# Substitutions in a nanobody against a bacterial dehydrogenase domain

The target, a bacterial UDP-glucose/GDP-mannose dehydrogenase C-terminal domain-containing protein: MVKLMIKKEHKINNSHVLVLGITFKENCPDIRNSKVIDIINELKSFGCLVDVFDPWADKEDVKHEYGIDLLCNIDEIKDKSYKGVVLAVAHNQFKELDFPSLRTNGAVIYDVKGILKRELIDNRL

The starting nanobody: QVQLVESGGGLVQAEGSLRLSCLVSGDESPDGFQGWYRQAPGKQREFVARIYDDGRITYADSVRGRFTISKDNSKKTLYLQMGSLQPEDTAVYYCRLNSLREYWGQGTQVTVSS

Backbone model:
């Protein structure tokens, strides 16, 4: 999936990317066997600095299981210039995020689960 | 703004019981979890109990079977019923609410004398 993002010339290489969600499914706190880890690792292999946020996941559990530091608050994203935002887990509260503001600041929005209205996204993975 | 205020701490004899309360003021997204953590003098803050909005509950091994977490959404209050208290349970107990944003209370002291 990350290769598709690069082939579409979204300038993701060596950029700052936000990944929303790390649990194995939406509206659930279980982080075991999460396929989102593969997405994160692929992004890092292209030199991306990856931030991860999931309101269902305990930061300490994720750090212990995967070595990943979650953002503490969604407000931390406001002052960052993401070139990509990957909606990897379809938690209901993510539908309320200000994706138009992220796009205006230069981010390409990738809706892996297809839960956003078409006008709010740039591609589905 | 969300604020968390703990209450119910105090001094109790070993084998005694206490009930902690955490009043949540303000509005925050319900999807996430709430929990209790504690910090003994000279130690790092540690997990005690957590209740997720899907109804799942987890406990630290050291408190399993003695402590019960619950919440009352109508009163916006998180509870920790602590039974069979031991001196090693002595700590400042903190309430945590985690969703799109993370909030901590100021803590309430629990002291268990032998």
């Amino acid at each position: 999936m990350v290769k598709l993002m690069i082939k579409k010339e979204h300038k993701i290489n060596n950029s700052h990317v936000l990944v929303l969600g790390i649990t194995f499914k939406e509206n659930c706190p279980d982080i075991r066997n999460s396929k989102v880890i593969d997405i994160i690792n692929e992004l890092k292999s292209f030199g991306c600095l990856v931030d991860v946020f999931d309101p269902w996941a305990d930061k300490e559990d994720v750090k212990h299981e995967y070595g990943i530091d979650l953002l503490c608050n969604i407000d931390e994203i406001k002052d960052k210039s993401y070139k990509g935002v990957v909606l990897a887990v379809a938690h209901n509260q993510f539908k309320e995020l200000d994706f138009p503001s992220l796009r205006t600041n230069g981010a390409v929005i990738y809706d892996v689960k297809g839960i956003l209205k078409r006008e709010l996204i740039d591609n589905r993975l | 703004q969300v604020q968390l205020v703990e209450s119910g701490g105090g001094l109790v004899q070993a084998e005694g019981s206490l009930r902690l309360s955490c009043l949540v003021s303000g509005d925050e997204s319900p999807d996430g979890f709430q929990g209790w953590y504690r910090q003994a003098p000279g130690k790092q803050r540690e997990f005690v109990a957590r209740i997720y909005d899907d109804g799942r509950i987890t406990y630290a091994d050291s408190v399993r079977g003695r402590f019960t977490i619950s919440k009352d959404n109508s009163k916006k209050t998180l509870y920790l019923q602590m039974g069979s208290l031991q001196p090693e349970d002595t700590a400042v107990y903190y309430c945590r609410l985690n969703s799109l944003r993370e909030y901590w209370g100021q803590g309430t002291q629990v002291t268990v004398s032998s």

The target's site includes a loop from Pro55 to Asp58, neighboring Pro29, the helical residues Lys59 to Asp61, and a patch around Phe53, Ile74 and Gln93. Numbering is sequential along each chain, not an antibody scheme. All structures and outcomes here are computed, and none has been tested experimentally.

Each mutant is made from and compared with the template, the best design so far. Substitutions are always in the binder.

## Mutant 1

Proline 30 (CDR1) has no steady contact, and arginine 56 (CDR2) rests on target Pro29. Does changing them to threonine and isoleucine, respectively, damage binding?

It does: predicted binding suffers greatly. No reliable complex emerges, and the old contacts don't explain why.

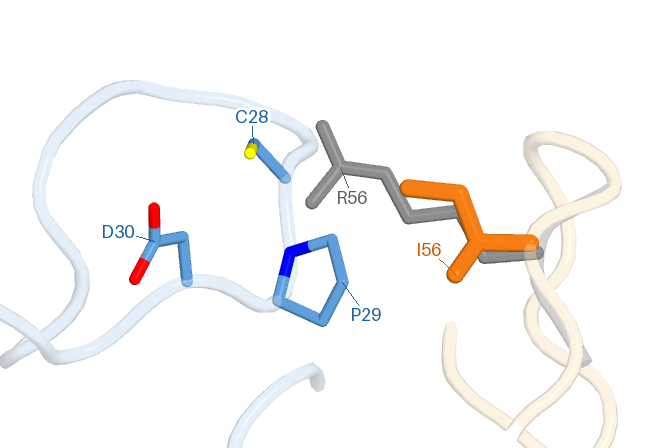
Arginine 56 to isoleucine beside target Pro29 and Asp30, with the old side chain gray, the new orange and target residues blue. Each close-up shows one of several predicted models, with close polar atoms joined by dashes; the discussion ignores those that don't recur across predictions.

## Mutant 2

What would you expect from aspartate 53 to leucine (CDR2) with serine 99 to tryptophan (CDR3)? The aspartate touches target Trp56; the serine grazes target Phe53, Pro55 and Gln93.

Expect weaker binding. The binder's placement becomes uncertain, perhaps because tryptophan overfills the serine's space.

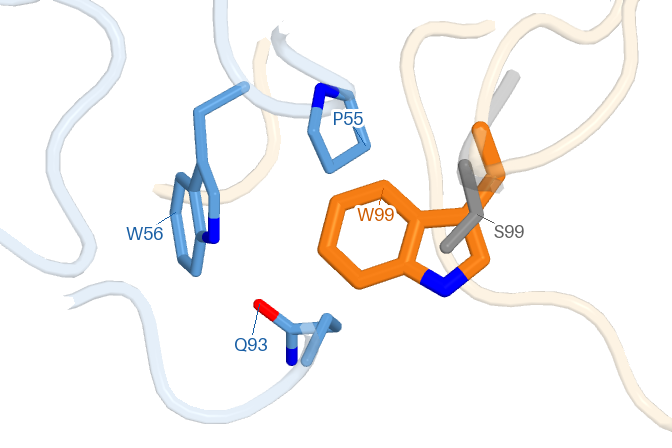
Serine 99 to tryptophan near target Pro55, Trp56 and Gln93.

## Mutant 3

Arginine 50 (CDR2) forms salt bridges with target Asp58 and Asp61. Glutamate 102 (CDR3) pairs with target Lys59, and its backbone bonds to target Asn73. What's the likely effect of arginine 50 to histidine plus glutamate 102 to asparagine?

Likely a large loss in binding, with no dependable pose. Histidine, shorter and mostly neutral, probably cannot hold the aspartates.

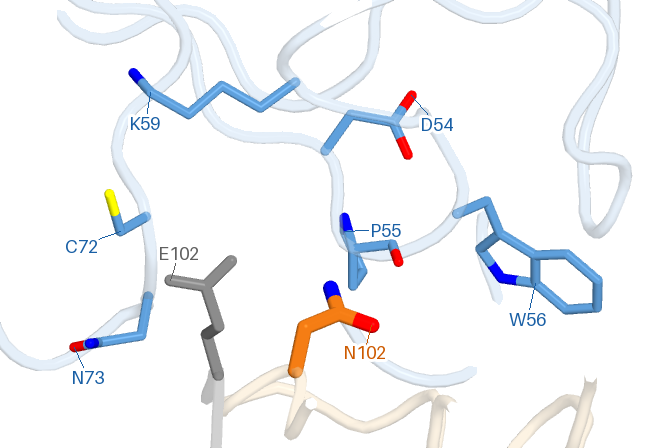
Glutamate 102 to asparagine near target Lys59, Cys72 and Asn73.

## Mutant 4

Aspartate 54 touches target Trp56, and leucine 100 lies against target Phe53, Ile74 and Gln93. Would binding remain the same with aspartate 54 to glutamine, arginine 56 to histidine, leucine 100 to alanine and glutamate 102 to glutamine?

No, it is predicted to decrease sharply, leaving no credible complex. Alanine may leave a hydrophobic gap, though any of the substitutions could contribute.

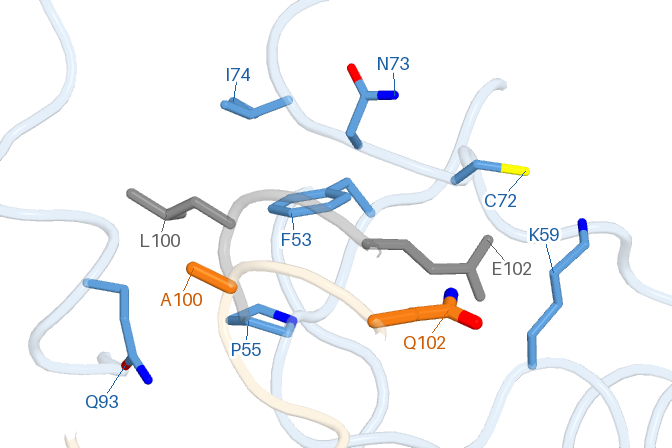
Leucine 100 to alanine and glutamate 102 to glutamine near target Phe53, Lys59 and Ile74.

## Mutant 5

Binder Asp31 touches target Trp56 and Gln93, and binder Gly32 skims target Pro55 and Trp56. Binder Arg96 pairs with target Asp58 and Glu60, and binder Arg101 with target Asp75. Up, down or flat: where does binding go with aspartate 31 to glutamate, glycine 32 to isoleucine, arginine 96 to leucine and arginine 101 to histidine?

Far down, in the prediction, with no settled pose. Losing positive charges that face acidic residues is one plausible cause, and crowding by isoleucine another.

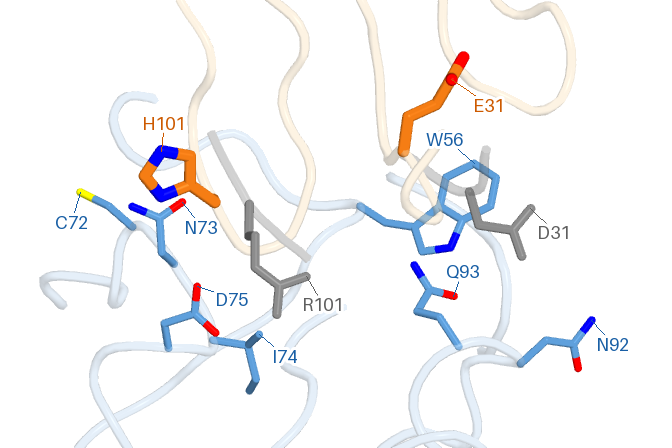
Arginine 101 to histidine and aspartate 31 to glutamate, overlaid on the template's pose near target Trp56, Asp75 and Gln93.

## Mutant 6

This mutant combines proline 30 to threonine, glycine 32 to alanine, aspartate 53 to isoleucine and glutamate 102 to leucine. The proline has no steady partner, the glycine and aspartate border target Trp56, and the glutamate pairs with target Lys59. Is it a poorer binder?

No, it is predicted to be better, and it becomes the template. Thr30 reaches target Gln93 and Glu96, Ala32 sits against target Pro55 and Trp56, and Ile53 keeps the Trp56 contact. Leu102 meets target Cys72, adding a backbone hydrogen bond, and binder Leu100 gains target Leu97. Binder Asp31 and Asp54 stop packing on Trp56, while binder Arg96 no longer sits near the like charge of Lys59.

Added nonpolar packing may outweigh the lost salt bridge, but no single substitution can be credited.

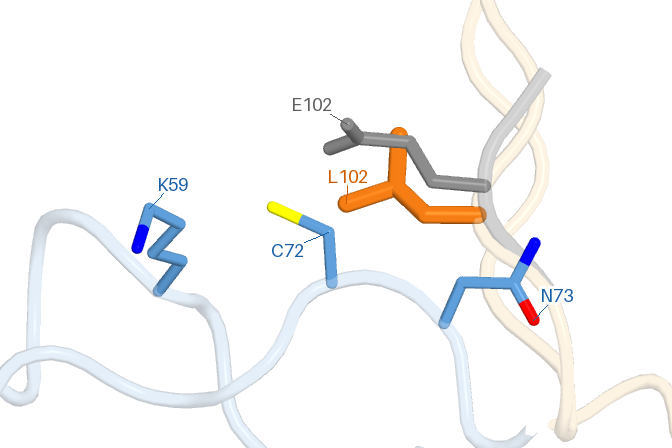
Glutamate 102 to leucine near target Lys59, Cys72 and Asn73.

## Mutant 7

Tyrosine 52 (CDR2) contacts target Pro29 and Trp56, and leucine 100 occupies the target's Phe53 and Ile74 patch. Assess whether tyrosine 52 to valine with leucine 100 to arginine damages binding.

It does: modelled binding suffers badly, and the pose is unresolved. Valine lacks the ring's broad surface, and arginine would probably bury a charge among nonpolar residues.

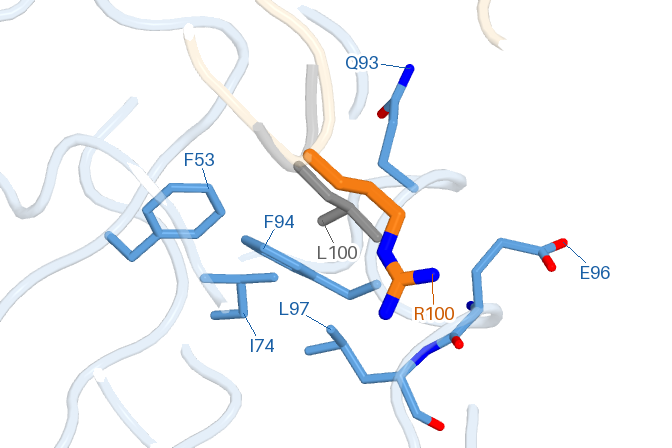
Leucine 100 to arginine, overlaid on the template's pose near target Phe53, Ile74 and Leu97.

## Mutant 8

Isoleucine 53 lies against target Trp56, while aspartate 54 only brushes target Asn27 and Trp56. What would you expect from isoleucine 53 to leucine plus aspartate 54 to asparagine?

Expect stronger binding; this becomes the template. Both new residues pack against Trp56, and binder Arg56 gains a salt bridge with target Asp30. A neutral amide may sit more comfortably beside the ring than a carboxylate.

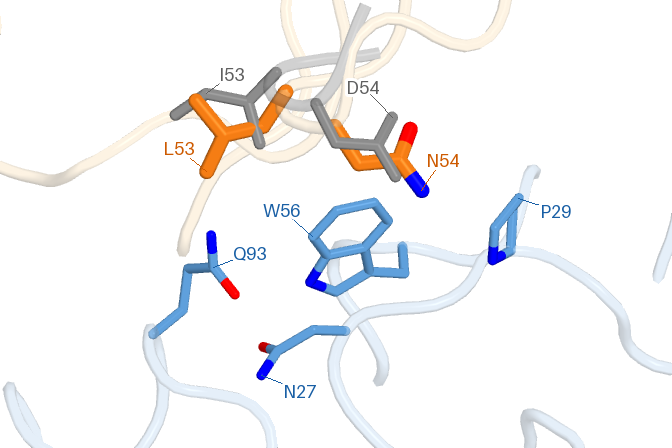
Aspartate 54 to asparagine and isoleucine 53 to leucine near target Asn27 and Trp56.

## Mutant 9

What's the likely effect of arginine 56 to lysine with arginine 96 to tyrosine? The first contacts target Pro29 and Asp30, and the second bridges target Asp58 and Glu60.

Likely a steep loss in binding. Lys56 hardly reaches Pro29, Tyr96 finds no steady partner, and binder Thr30 and Leu102 lose their hydrogen bonds to target Glu96 and Cys72. Removing position 96's charge may loosen the wider interface.

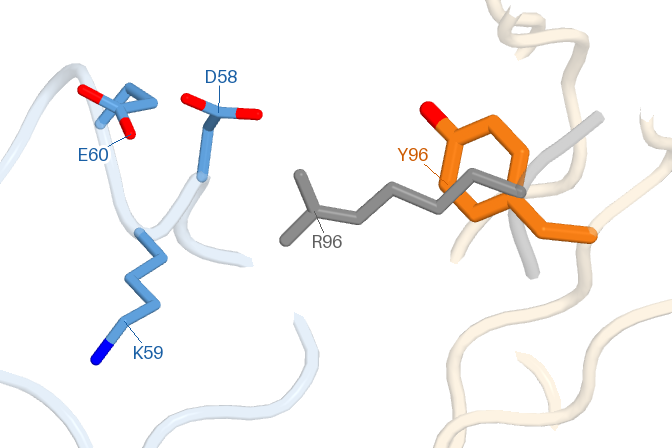
Arginine 96 to tyrosine near target Asp58, Lys59 and Glu60.

## Mutant 10

Binder Phe33 and Tyr52 touch target Trp56, binder Arg56 meets target Pro29 and Asp30, and binder Leu102 holds target Cys72. Would binding stay the same with phenylalanine 33 to tyrosine, tyrosine 52 to histidine, arginine 56 to asparagine and leucine 102 to isoleucine?

No, it is predicted to decrease. His52 keeps the packing and adds a hydrogen bond to Trp56's backbone, but Tyr33 loses Trp56. Asn56 retains only Pro29, Ile102 loses the backbone bond, and binder Arg96 releases target Glu60. Tyr33's hydroxyl may fit poorly.

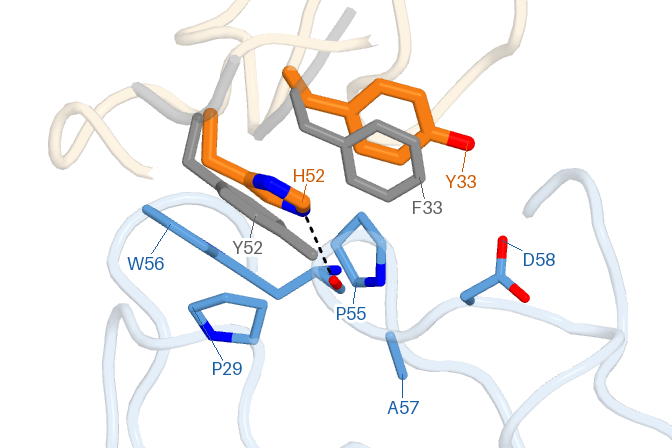
Tyrosine 52 to histidine and phenylalanine 33 to tyrosine near target Pro29, Pro55 and Trp56.

## Mutant 11

Phenylalanine 33 and leucine 53 both lean on target Trp56. Does changing both to tyrosine send binding up, down or leave it flat?

Predicted binding goes far down. Tyr53 keeps Trp56, but Tyr33 only grazes the loop. Binder Arg50 loses target Asp61, and binder Arg96 loses target Asp58 and Glu60. The larger side chains may push the binder off these acids.

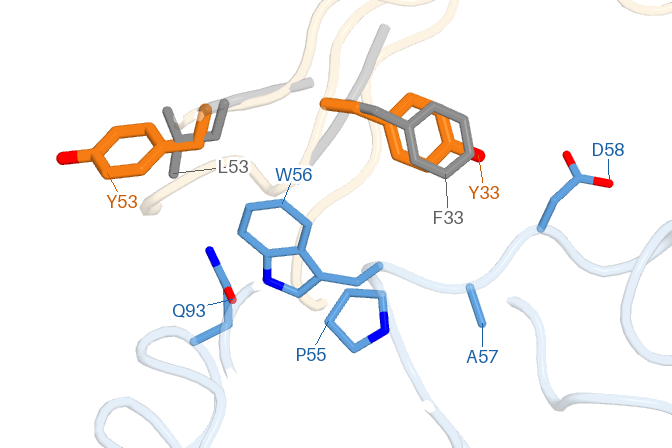
Phenylalanine 33 and leucine 53 to tyrosine near target Pro55, Trp56 and Asp58.

## Mutant 12

Leucine 100 fills the patch around target Ile74, and arginine 101 contacts target Asn73 and Asp75. Does leucine 100 to asparagine with arginine 101 to lysine make a poorer binder?

Yes, a much poorer one is predicted, without a trustworthy pose. Lysine preserves the charge, so suspicion falls more on polar asparagine in a hydrophobic site.

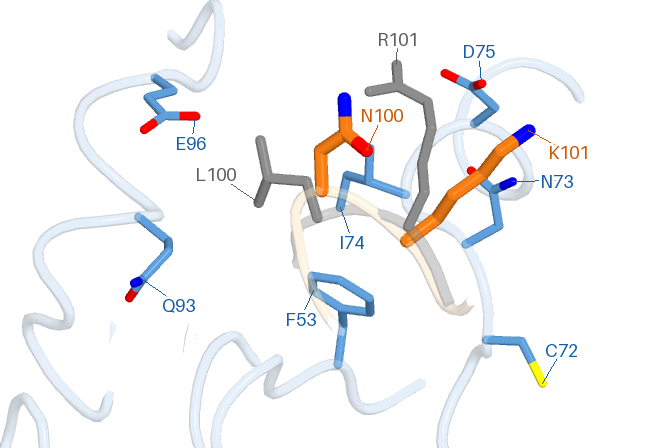
Leucine 100 to asparagine and arginine 101 to lysine, overlaid on the template's pose near target Phe53, Ile74 and Asp75.

## Mutant 13

Do tyrosine 52 to lysine and leucine 100 to tyrosine damage binding? The old residues cover target Pro29 and Trp56, and the Ile74 patch, respectively.

They do: computed binding falls heavily, and no convincing complex forms. Lysine offers no flat ring, and tyrosine may be too large for the leucine's place.

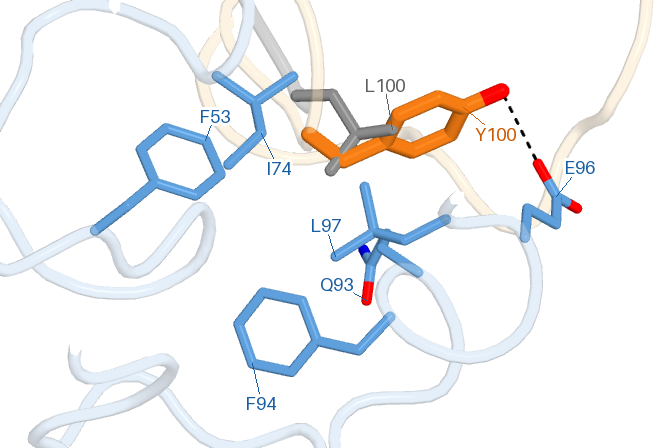
Leucine 100 to tyrosine near target Phe53, Ile74 and Leu97.

## Mutant 14

Phenylalanine 33 and asparagine 54 both contact target Trp56. What would you expect from phenylalanine 33 to asparagine with asparagine 54 to tryptophan?

Expect much weaker binding, with the placement in doubt. A ring added at 54 apparently cannot replace the one removed at 33, and may itself crowd the loop.

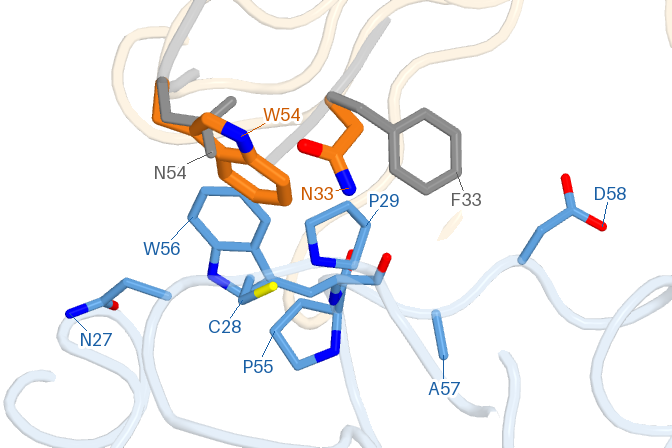
Asparagine 54 to tryptophan and phenylalanine 33 to asparagine, overlaid on the template's pose near target Pro29 and Trp56.

## Mutant 15

Alanine 32 sits against target Pro55 and Trp56, and tyrosine 52 against target Pro29 and Trp56. What's the likely effect of alanine 32 to threonine plus tyrosine 52 to asparagine?

Likely a large loss in binding. The pose is unreliable, perhaps because threonine crowds a tight spot while asparagine covers too little surface.

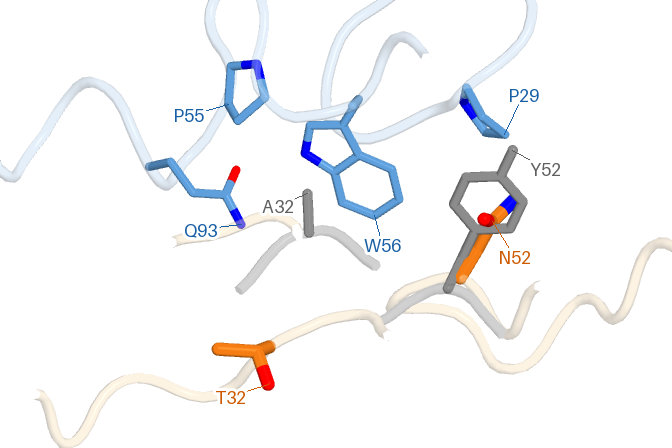
Tyrosine 52 to asparagine and alanine 32 to threonine, overlaid on the template's pose near target Pro29, Pro55 and Trp56.

## Mutant 16

If tyrosine 52 to asparagine, at target Pro29 and Trp56, and leucine 100 to tyrosine, at target Ile74, were the only differences from the template, would binding remain the same?

No, it is predicted to drop greatly, with no firm pose. Both substitutions have already fared badly with other partners, suggesting, without proving, that each is unfavorable.

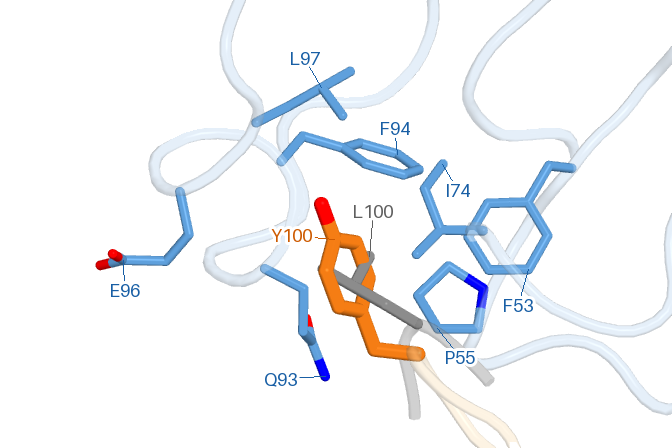
Leucine 100 to tyrosine near target Phe53, Pro55 and Ile74.

## Mutant 17

Serine 29 (CDR1) just brushes target Glu96, and arginine 56 contacts target Pro29 and Asp30. Up, down or flat for serine 29 to phenylalanine with arginine 56 to leucine?

Up, by prediction, making this the template. Phe29 packs against Glu96, and Leu56 keeps Pro29 without the salt bridge. Binder Leu100 gains target Phe94, although binder Arg101 nears the like charge of target Lys78. Broader packing may explain the gain. The contacts don't show why leucine is accepted here when mutant 1, with isoleucine, fares so badly.

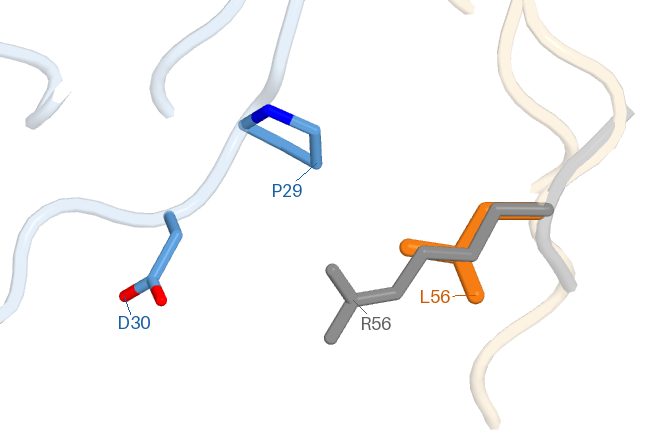
Arginine 56 to leucine beside target Pro29 and Asp30.

## Mutant 18

Tyrosine 52 still touches target Pro29 and Trp56, and leucine 100 contacts target Phe53, Ile74, Phe94 and Leu97, among others. Does tyrosine 52 to phenylalanine with leucine 100 to isoleucine give a poorer binder?

Yes, far poorer in the prediction, with no assured pose. The tyrosine's hydroxyl has no apparent bond to lose, so isoleucine's branching near the backbone may be the trouble, though the two cannot be separated.

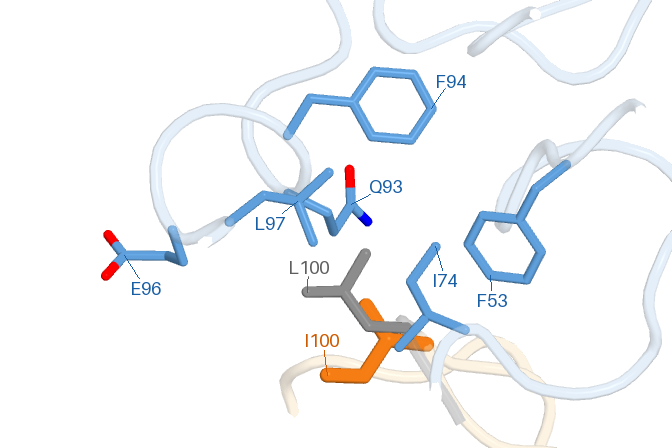
Leucine 100 to isoleucine near target Phe53, Ile74 and Phe94.

## Mutant 19

Assess whether phenylalanine 33 to serine, arginine 50 to asparagine, tyrosine 52 to leucine and leucine 100 to isoleucine damage binding. The old aromatics contact target Trp56, the arginine target Asp58 and Asp61, and the leucine the Ile74 patch.

They do: predicted binding suffers severely, and no clear pose remains. Rings and salt bridges are removed together, probably leaving little to hold the target's loop.

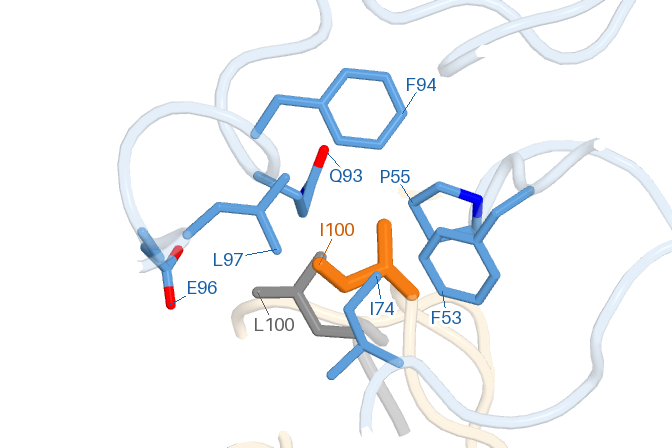
Leucine 100 to isoleucine, overlaid on the template's pose near target Phe53, Ile74 and Leu97.

## What the predictions favor

The best design is mutant 17, which also carries forward mutants 6 and 8. It has a confidently modelled interface and is predicted to bind far better than the starting nanobody.

Its sequence: QVQLVESGGGLVQAEGSLRLSCLVSGDEFTDAFQGWYRQAPGKQREFVARIYLNGLITYADSVRGRFTISKDNSKKTLYLQMGSLQPEDTAVYYCRLNSLRLYWGQGTQVTVSS

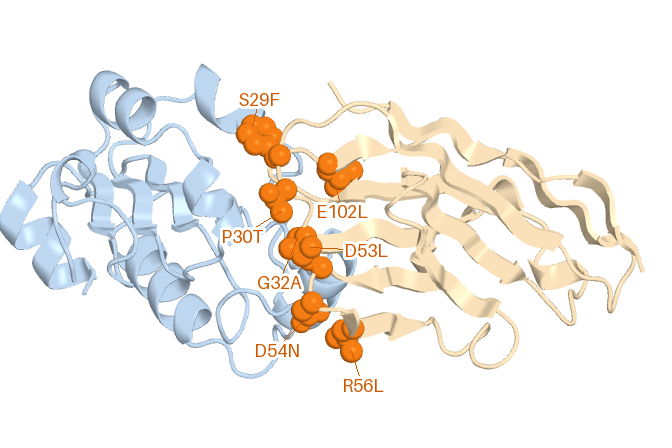
The final complex, with the target pale blue, the binder pale orange and side chains that differ from the start as orange spheres.

Because substitutions always come in groups, each position's preference is an inference. Around target Trp56, the predictions favor the binder's aromatic Phe33 and Tyr52, small Ala32, aliphatic Leu53 and neutral Asn54. They favor arginines at binder positions 50, 96 and 101 opposite target Asp58, Glu60, Asp61 and Asp75. Binder Leu100 suits the hydrophobic patch of target Phe53, Ile74, Phe94 and Leu97; every mutant replacing it fares far worse.

At the edges, packing can apparently replace salt bridges, as with binder Leu56 on target Pro29 and binder Leu102 on target Cys72, while binder Phe29 and Thr30 engage target Glu96. The predictions argue against removing the arginines that face the acidic cluster, adding bulk beside Trp56, and altering binder Phe33, Tyr52 or Leu100, even conservatively.